Q: The target is the DNA ligase LigA-related protein from Heyndrickxia sporothermodurans, possibly a single domain of it.

Target sequence: MKSPDEIKTLIKRRRRQLTVHSFGYYRLNDNIIDDHTFDKWSNELVQLQQEYPELAKQVELHEYFESFDGSTGFDLPTHLPWVADVWYKLKRYMKEEV

Starting antibody Fv, numbered sequentially along each chain: VH: EVQLVQSGAEVKKPGASVKVSCKASGYTLTKYNIYWVRQAPGQGLEWIGEIETFDGYTNFNEKFKSRATLTVDTSTSTAYLELSSLRSEDTAVYYCARLGSFSYWGQGTLVTVSS VL: DIQMTQSPSSLSASVGDRVTITCKASQNINRLLAWFQQKPGKAPKGLIYSASKLQSGVPSRFSGSGSGTDFTLTISSLQPEDFATYYCQQDFSSTSTFGQGTKVEIK

Folding the sequences together gives this model.
């Protein structure tokens, strides 16, 4: 029973997360999250966009995600300037085990 | 080494609440999601919910959604499950787990609900 | 809500036997299926994730296969330490579900 605003927020969150992690994977060959988590988020986003297509159209990055089927992040817009900035901020928060 | 260490056994009366803690060590808690799973005596595993530890986003089994709360305290590297309005059928061992490409489980917390 | 059905509910086998356990999802879960082993009084232990990927430290006699709705865990040559209950888990999207379990007992 999520509101329209909650649904749009989640779509935005997943679109941004998948784009940022695709940057690390495809451009830097570096993973912050495991492949299981990426796949799970991809499946969730595909379901949300299928269930709420009119809300999905209102969320940023729609032009890059309208054909997204969850199979790969290769064509996601990792070139956008903010993507690298977010990636490096996440990398700084993520501590490695000793 | 990665460890999830849970709080000790609890005995509760019907209608009470319980809060189970899960302290993570050997990794940064906010990097990986935490699953909560329970197992009643002689029964199988039952998923309660999941918390995305980075920002507190949660998903629940509909069965528990009205009574369960998942939280994280990043300063103590501890995840929490709170279950309210306890019933005798809530008697179970409660586990926290980090699941995915690795699998780490807490030792379990027995919660007994009886009059 | 995705239902997971395991078969069989229990089985008896001897050391050295090939054991096959199946798990069926009520709808497509792609490859987001994990297998766990649990011994009495112990927390579960992960064996397989993403249908076929072996968890670190798990013996190679364990293998998983399948995608979509039908999945299989195979133990190629059963060992004494493999007598346990096995669970599948779907983690396809926002919710997760465990199968009811399969108990593997000594014949």
């Amino acid at each position: 029973m999520k509101s329209p605003d909650e649904i749009k927020t989640l779509i935005k969150r997943r679109r941004r997360q998948l784009t940022v992690h695709s940057f690390g994977y495809y451009r830097l060959n570096d993973n912050i999250i495991d492949d299981h988590t990426f796949d799970k988020w991809s499946n969730e986003l595909v379901q949300l966009q299928q269930e709420y297509p009119e809300l999905a159209k209102q969320v940023e990055l729609h032009e890059y995600f309208e054909s997204f089927d969850g199979s790969t992040g290769f064509d996601l817009p990792t070139h956008l300037p903010w993507v690298a900035d977010v990636w490096y901020k996440l990398k700084r928060y993520m501590k490695e085990e000793v | 080494e990665v460890q999830l260490v849970q709080s000790g056994a609890e005995v509760k009366k019907p209608g009470a609440s319980v809060k189970v803690s899960c302290k993570a060590s050997g990794y940064t808690l906010t990097k990986y999601n935490i699953y909560w799973v329970r197992q009643a005596p002689g029964q199988g595993l039952e998923w309660i919910g999941e918390i995305e530890t980075f920002d507190g986003y949660t998903n629940f089994n509909e069965k528990f959604k009205s009574r369960a709360t998942l939280t994280v305290d990043t300063s103590t590297s501890t995840a929490y499950l709170e279950l309210s309005s306890l019933r005798s059928e809530d008697t179970a061992v409660y586990y926290c787990a980090r699941l995915g490409s690795f699998s780490y489980w807490g030792q379990g917390t027995l919660v007994t609900v009886s009059s | 809500d995705i239902q997971m059905t395991q078969s069989p509910s229990s089985l008896s086998a001897s050391v050295g036997d090939r054991v096959t356990i199946t798990c069926k999802a009520s709808q497509n879960i792609n490859r987001l299926l994990a297998w766990f082993q649990q011994k009495p009084g112990k927390a579960p232990k992960g064996l397989i994730y993403s249908a076929s990927k072996l968890q670190s430290g798990v013996p190679s006699r364990f293998s998983g296969s399948g995608s979509g709705t039908d999945f299989t865990l195979t133990i190629s040559s059963l060992q004494p330490e493999d007598f346990a209950t096995y669970y599948c888990q779907q983690d396809f999207s926002s919710t997760s579900t465990f199968g009811q379990g399969t108990k593997v007992e000594i014949k």

A: All structures and binding outcomes here are computed predictions, so experiments might find otherwise.

Q: With H: and L: marking the antibody's heavy and light chains, and target residues unprefixed, what do L:serine 93 to threonine and L:serine 94 to lysine do?

A: They give a predicted loss. In CDR-L3, L:Thr93 keeps the hydrogen bond to Gln47, and L:Lys94 lies against Glu44 as serine did, without forming a salt bridge. Neighboring L:Phe92 loses its backbone hydrogen bond to Asn43 and its contact with Gln47, so the larger side chains may unsettle the loop.

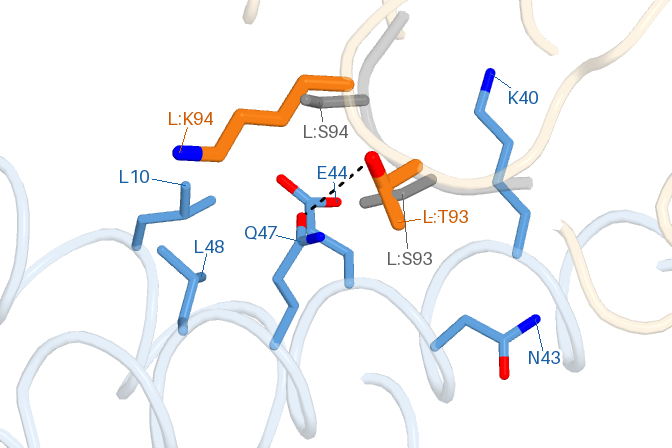
L:serine 93 to threonine and L:serine 94 to lysine near Asn43, Glu44 and Gln47, with old side chains gray, new ones orange and target residues blue. These views use one predicted model apiece and draw its polar contacts as dashes; the description keeps to bonds found in a majority of the models.

Q: What about L:tyrosine 49 to histidine with L:phenylalanine 92 to methionine?

A: This mutant is predicted to lose ground. L:Met92 still rests on Asn43 and Gln47, but the backbone bond to Asn43 goes, as does the bond from L:Ser93 to Gln47. Framework position L:49 gives up only a faint touch on Asp35, which makes the CDR-L3 change the likelier cause.

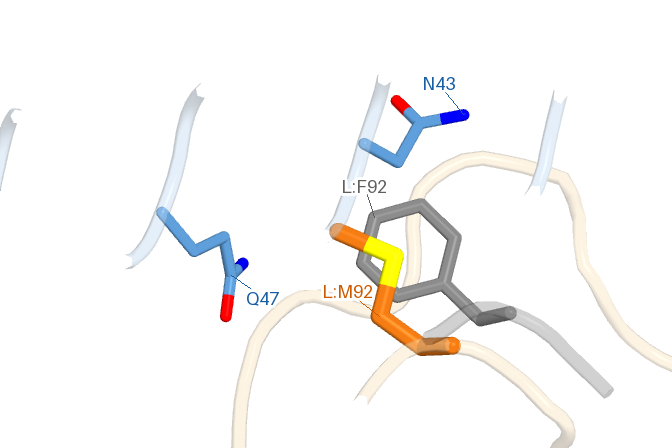
L:phenylalanine 92 to methionine beside Asn43 and Gln47.

Q: And H:threonine 28 to serine with H:glutamate 52 to methionine?

A: The prediction is a loss. H:Glu52 in CDR-H2 forms salt bridges with Arg13 and Arg14, whereas uncharged methionine only leans on Arg14. H:Ser28 gains a hydrogen bond to Glu97, but that apparently cannot repay removing an acid from a basic patch.

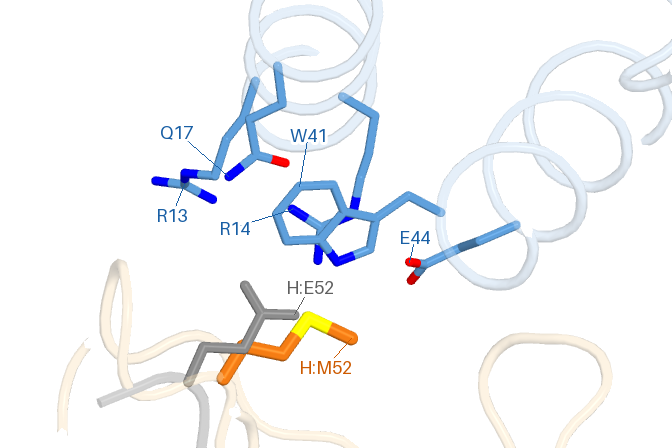
H:glutamate 52 to methionine near Arg13 and Arg14.

Q: How does H:asparagine 33 to isoleucine fare?

A: It brings a predicted gain and becomes the running best. The CDR-H1 asparagine has no lasting target contact, while isoleucine packs against Lys40, plausibly along the nonpolar stretch of that side chain. Lys40 also trades a hydrogen bond with H:Tyr35 for one with the L:Ser93 backbone.

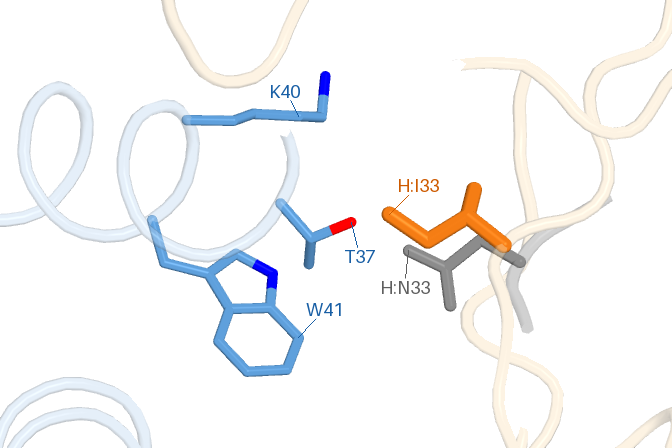
H:asparagine 33 to isoleucine near Thr37, Lys40 and Trp41.

Q: What comes of H:threonine 30 to leucine with H:phenylalanine 54 to isoleucine?

A: A gain is predicted, and both mutations join H:Ile33 in the running best. H:Ile54 covers Leu90 and Tyr93 as phenylalanine did, while H:Leu30 has no stable contact where threonine grazed Met94. The benefit may be indirect, since H:Tyr32 now settles against the target's Ile32 and Ile33. Neither mutation can be credited alone.

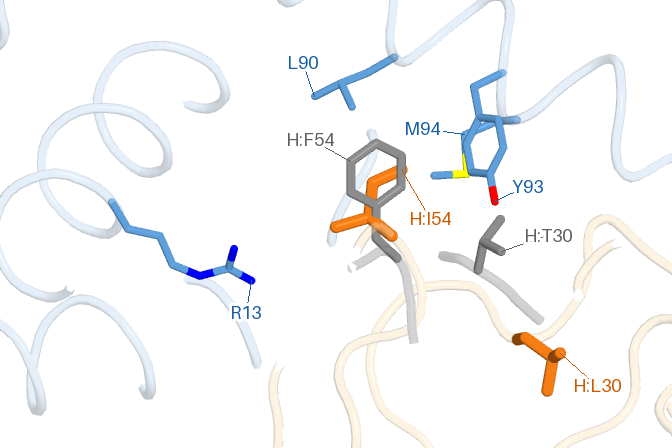
H:phenylalanine 54 to isoleucine and H:threonine 30 to leucine near Leu90, Tyr93 and Met94.

Q: What happens with H:tyrosine 32 to valine and H:isoleucine 54 to tryptophan?

A: Together they produce a predicted loss. H:Tyr32 hydrogen-bonds to the backbone of Ile32 and packs against Ile32, Ile33 and Met94, and the shorter valine keeps none of this. H:Trp54 leaves Leu90 and Tyr93 and only brushes Gln17. Both changes give up hydrophobic contact, so either could be responsible.

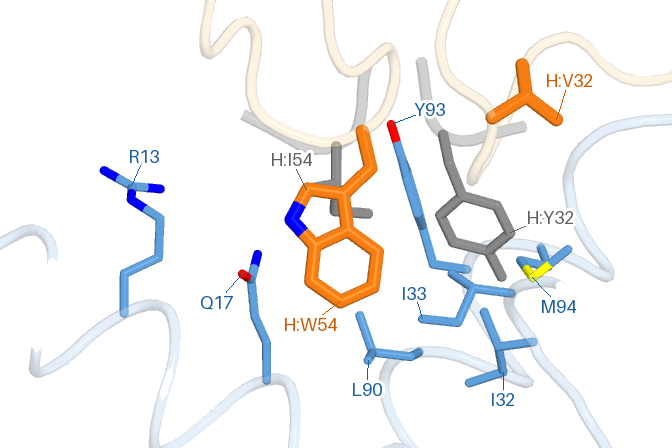
H:isoleucine 54 to tryptophan and H:tyrosine 32 to valine near Gln17, Ile32, Ile33, Leu90 and Tyr93.

Q: How about H:isoleucine 54 to lysine with L:serine 93 to leucine?

A: Here the predicted loss is large. H:Lys54 keeps Leu90 but drops Tyr93, and brings a positive charge to a hydrophobic spot near arginines. L:Leu93 touches Glu44 and Gln47 but lacks serine's hydrogen bond to Gln47 and backbone bond to Lys40. The L:Phe92 bond to Asn43 also disappears, so the damage probably comes from both chains.

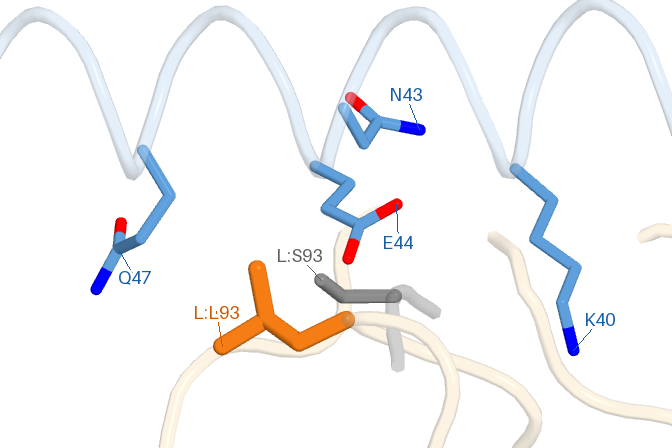
L:serine 93 to leucine near Lys40, Asn43, Glu44 and Gln47.

Q: What if L:aspartate 91 to asparagine is paired with L:serine 93 to asparagine?

A: That pairing comes out as a predicted loss. L:Asn91 stays against His36 and Lys40, but the salt bridge to Lys40 becomes a neutral hydrogen bond and the bond to His36 goes. L:Asn93 merely rests on Gln47, without serine's hydrogen bonds, and L:Phe92 again loses its bond to Asn43. A thinner CDR-L3 bonding network is a plausible cause.

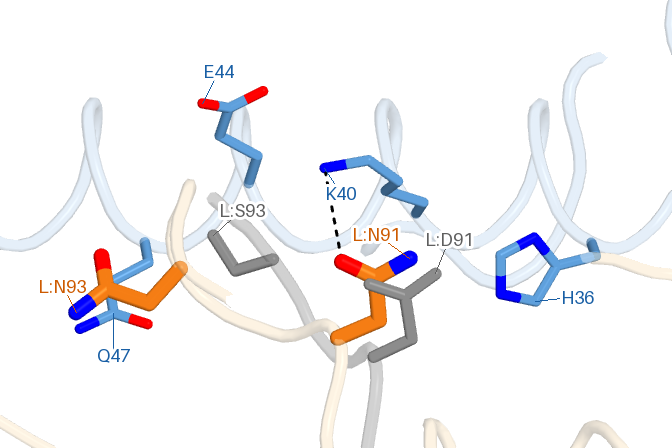
L:aspartate 91 to asparagine and L:serine 93 to asparagine near His36, Lys40 and Gln47.

Q: What does H:serine 101 to histidine do?

A: Predicted binding is about unchanged, and the running best stands. This CDR-H3 position loses its side-chain hydrogen bond to Asp34 but retains the backbone bond and the packing, which suggests the hydroxyl contributes little.

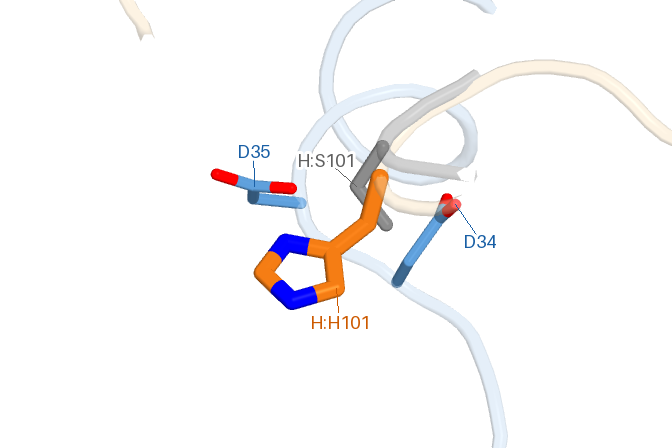
H:serine 101 to histidine near Asp34 and Asp35.

Q: And H:phenylalanine 102 to valine with L:aspartate 91 to asparagine?

A: The prediction shows no real change, so neither is kept. Both residues at H:102 only skim Asp34. This time L:Asn91 hydrogen-bonds to both His36 and Lys40, so the charge seems dispensable when those bonds hold. That points toward L:Asn93 as the trouble in the double asparagine mutant, though it does not isolate it.

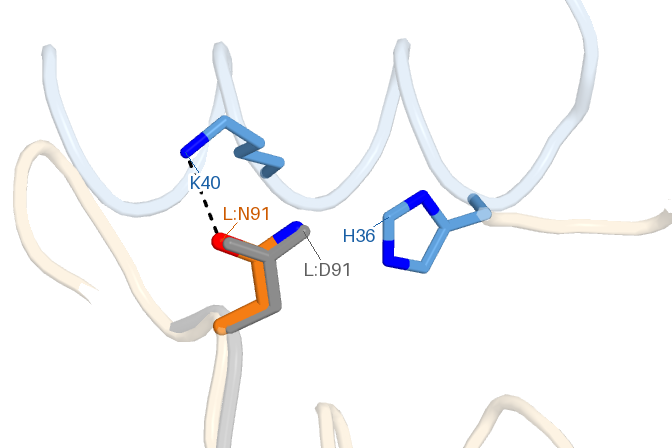
L:aspartate 91 to asparagine beside His36 and Lys40.

Q: What is the effect of H:glutamate 50 to asparagine?

A: It is predicted to be roughly neutral and is not carried forward. The CDR-H2 salt bridge to Lys40 dwindles to a marginal contact. L:Asp91 still pairs with that lysine, so perhaps one acidic partner is enough.

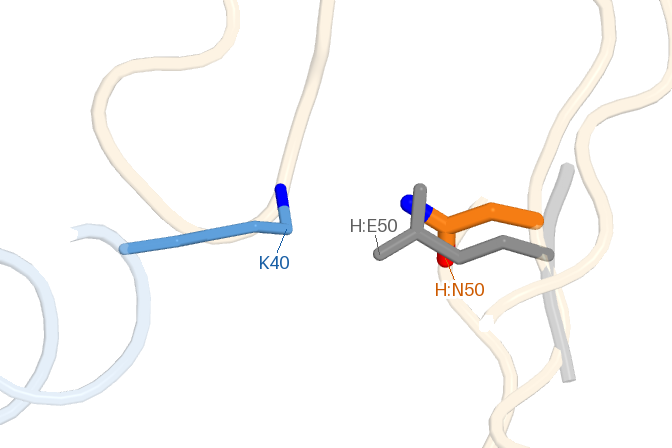
H:glutamate 50 to asparagine beside Lys40.

Q: How do H:phenylalanine 102 to tyrosine and L:tyrosine 49 to leucine fare?

A: They lead to a predicted loss. In the running best, L:Tyr49 packs against Asp35 and hydrogen-bonds to it; leucine touches His36 instead. H:Tyr102 loses the faint contact with Asp34, and H:Tyr32 slips off Ile32 and Ile33. Since the Asp35 contacts also vanish in the neutral H:Val102 mutant, the broader loosening along this target loop may matter more.

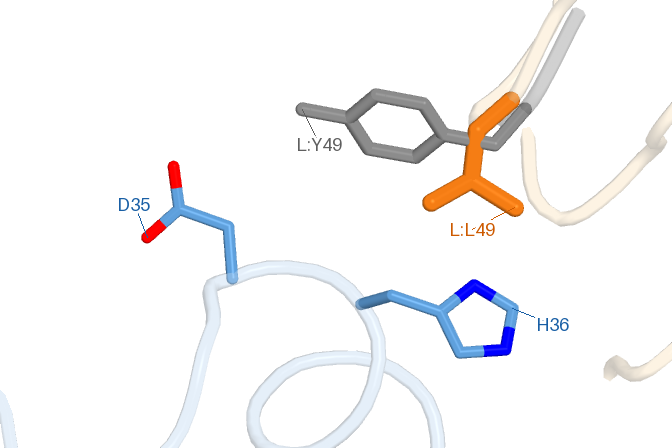
L:tyrosine 49 to leucine near Asp35 and His36.

Q: What about H:tyrosine 32 to arginine with L:phenylalanine 92 to tyrosine?

A: A loss is predicted. L:Tyr92 reproduces phenylalanine's contacts with Asn43 and Gln47. H:Arg32 preserves the hydrogen bond to the Ile32 backbone but not the packing on Ile32, Ile33 and Met94, suggesting that the ring's hydrophobic contact is the valuable part.

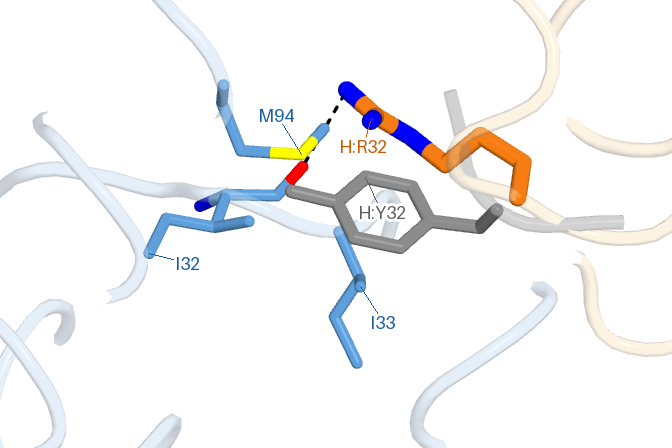
H:tyrosine 32 to arginine near Ile32, Ile33 and Met94.

Q: What does H:leucine 29 to isoleucine change?

A: Predicted binding stays about level, and leucine remains. Neither side chain holds a contact with the target. H:Tyr32 loses its packing on Ile32 alone, which appears tolerable.

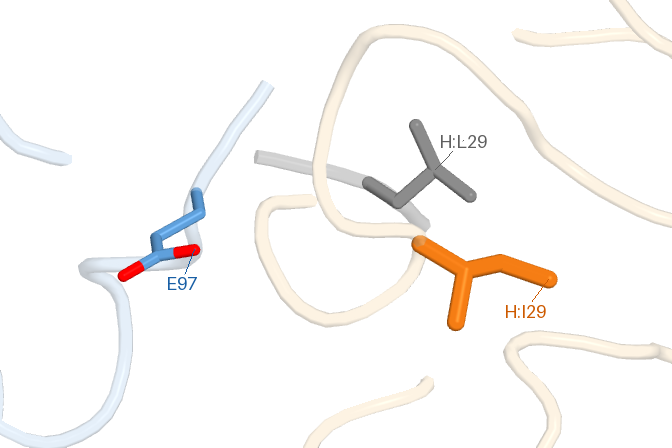
H:leucine 29 to isoleucine, shown with Glu97.

Q: And H:tyrosine 32 to methionine with L:leucine 32 to histidine?

A: The result is a predicted loss. H:Met32, though hydrophobic, keeps none of tyrosine's contacts. In CDR-L1, L:His32 retains leucine's packing on His36 and Asp39 and adds Lys40, but hydrogen bonds from L:Asn30 to Asn43 and from L:Tyr49 to Asp35 disappear. Either mutation could contribute.

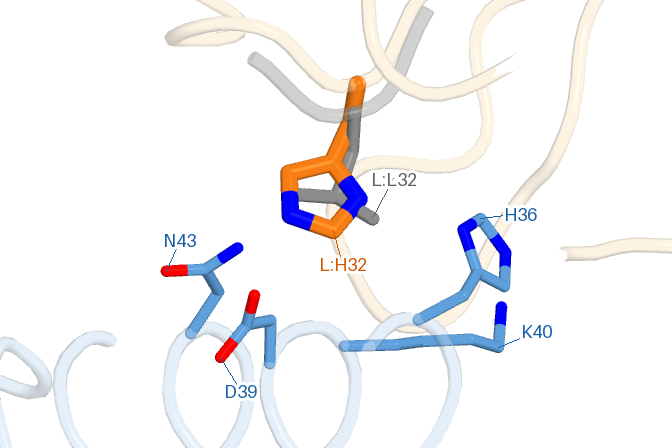
L:leucine 32 to histidine near His36, Asp39 and Lys40.

Q: How does L:asparagine 30 to tyrosine do?

A: On its own, it causes a predicted loss. The CDR-L1 asparagine hydrogen-bonds to Asn43, whereas tyrosine finds no lasting contact. The small amide seems better placed to meet the target's amide in this pose.

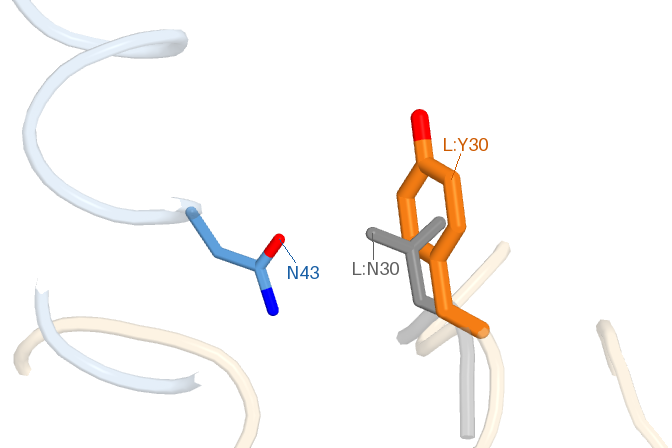
L:asparagine 30 to tyrosine beside Asn43.

Q: What follows from H:leucine 29 to phenylalanine with L:leucine 32 to serine?

A: This mutant yields a predicted gain and becomes the running best. H:Phe29 only grazes Glu97, where leucine had no contact, and L:Ser32 gives up His36 and Asp39 for a light touch on Asn43, so their own contacts do not explain it.

The antibody shifts on the target, however. H:Lys31 now packs against Ile33 and Asp34 and makes a backbone-to-backbone hydrogen bond with Asp34, while H:Tyr32 leaves Ile32 and Ile33, and H:Glu52 releases Arg13. The new seating may supply the gain, but which mutation drives it is unresolved.

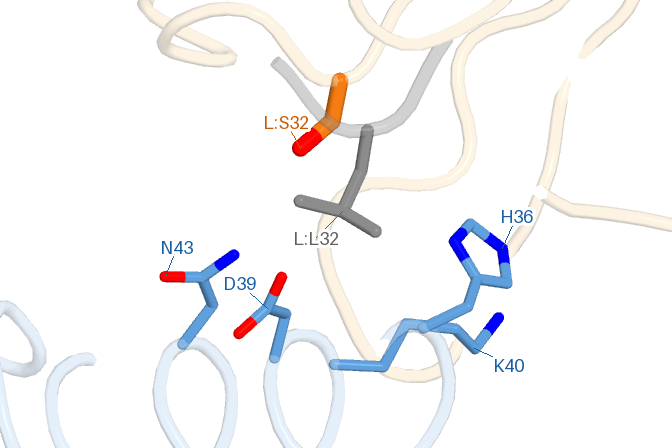
L:leucine 32 to serine near His36, Asp39, Lys40 and Asn43.

Q: Which design is best overall?

A: That latest mutant, which carries H:Phe29, H:Leu30, H:Ile33, H:Ile54 and L:Ser32. It shows a large predicted gain over the start, and its interface is modelled with confidence.

Final sequence: VH: EVQLVQSGAEVKKPGASVKVSCKASGYTFLKYIIYWVRQAPGQGLEWIGEIETIDGYTNFNEKFKSRATLTVDTSTSTAYLELSSLRSEDTAVYYCARLGSFSYWGQGTLVTVSS VL: DIQMTQSPSSLSASVGDRVTITCKASQNINRSLAWFQQKPGKAPKGLIYSASKLQSGVPSRFSGSGSGTDFTLTISSLQPEDFATYYCQQDFSSTSTFGQGTKVEIK

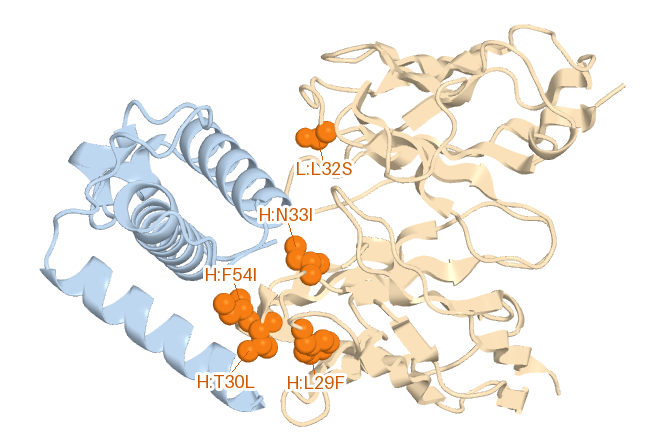
The final complex, with the target pale blue, the antibody pale orange and side chains that differ from the start as orange spheres.

Q: What does this target want from a binder?

A: The predictions favor nonpolar packing combined with well-placed polar partners. At Lys40, they favor a hydrophobic side chain alongside it, H:Ile33, the only gain traced to a single mutation. H:Glu50 and L:Asp91 pair with its charge, and each tolerates asparagine in a mutant that keeps the other. The target's arginines appear to suit acids, with H:Glu52 finally at Arg14 and H:Asp55 at Arg13, where H:Tyr57 also packs.

Aliphatic side chains serve the hydrophobic surfaces: in the final pose, H:Leu30 covers Tyr93 and Met94, and H:Ile54 lies on Ile33. H:Lys31 and H:Tyr32 hold Asp34. On the light chain, the predictions favor a ring at L:92 and a small serine at L:93, with hydrogen bonds to Lys40, Asn43 and Gln47.

They argue against tyrosine at L:30. Less certainly, because these mutations come in pairs, they disfavor replacing H:Tyr32, removing the acid at H:52, placing lysine or tryptophan at H:54, and enlarging L:Ser93.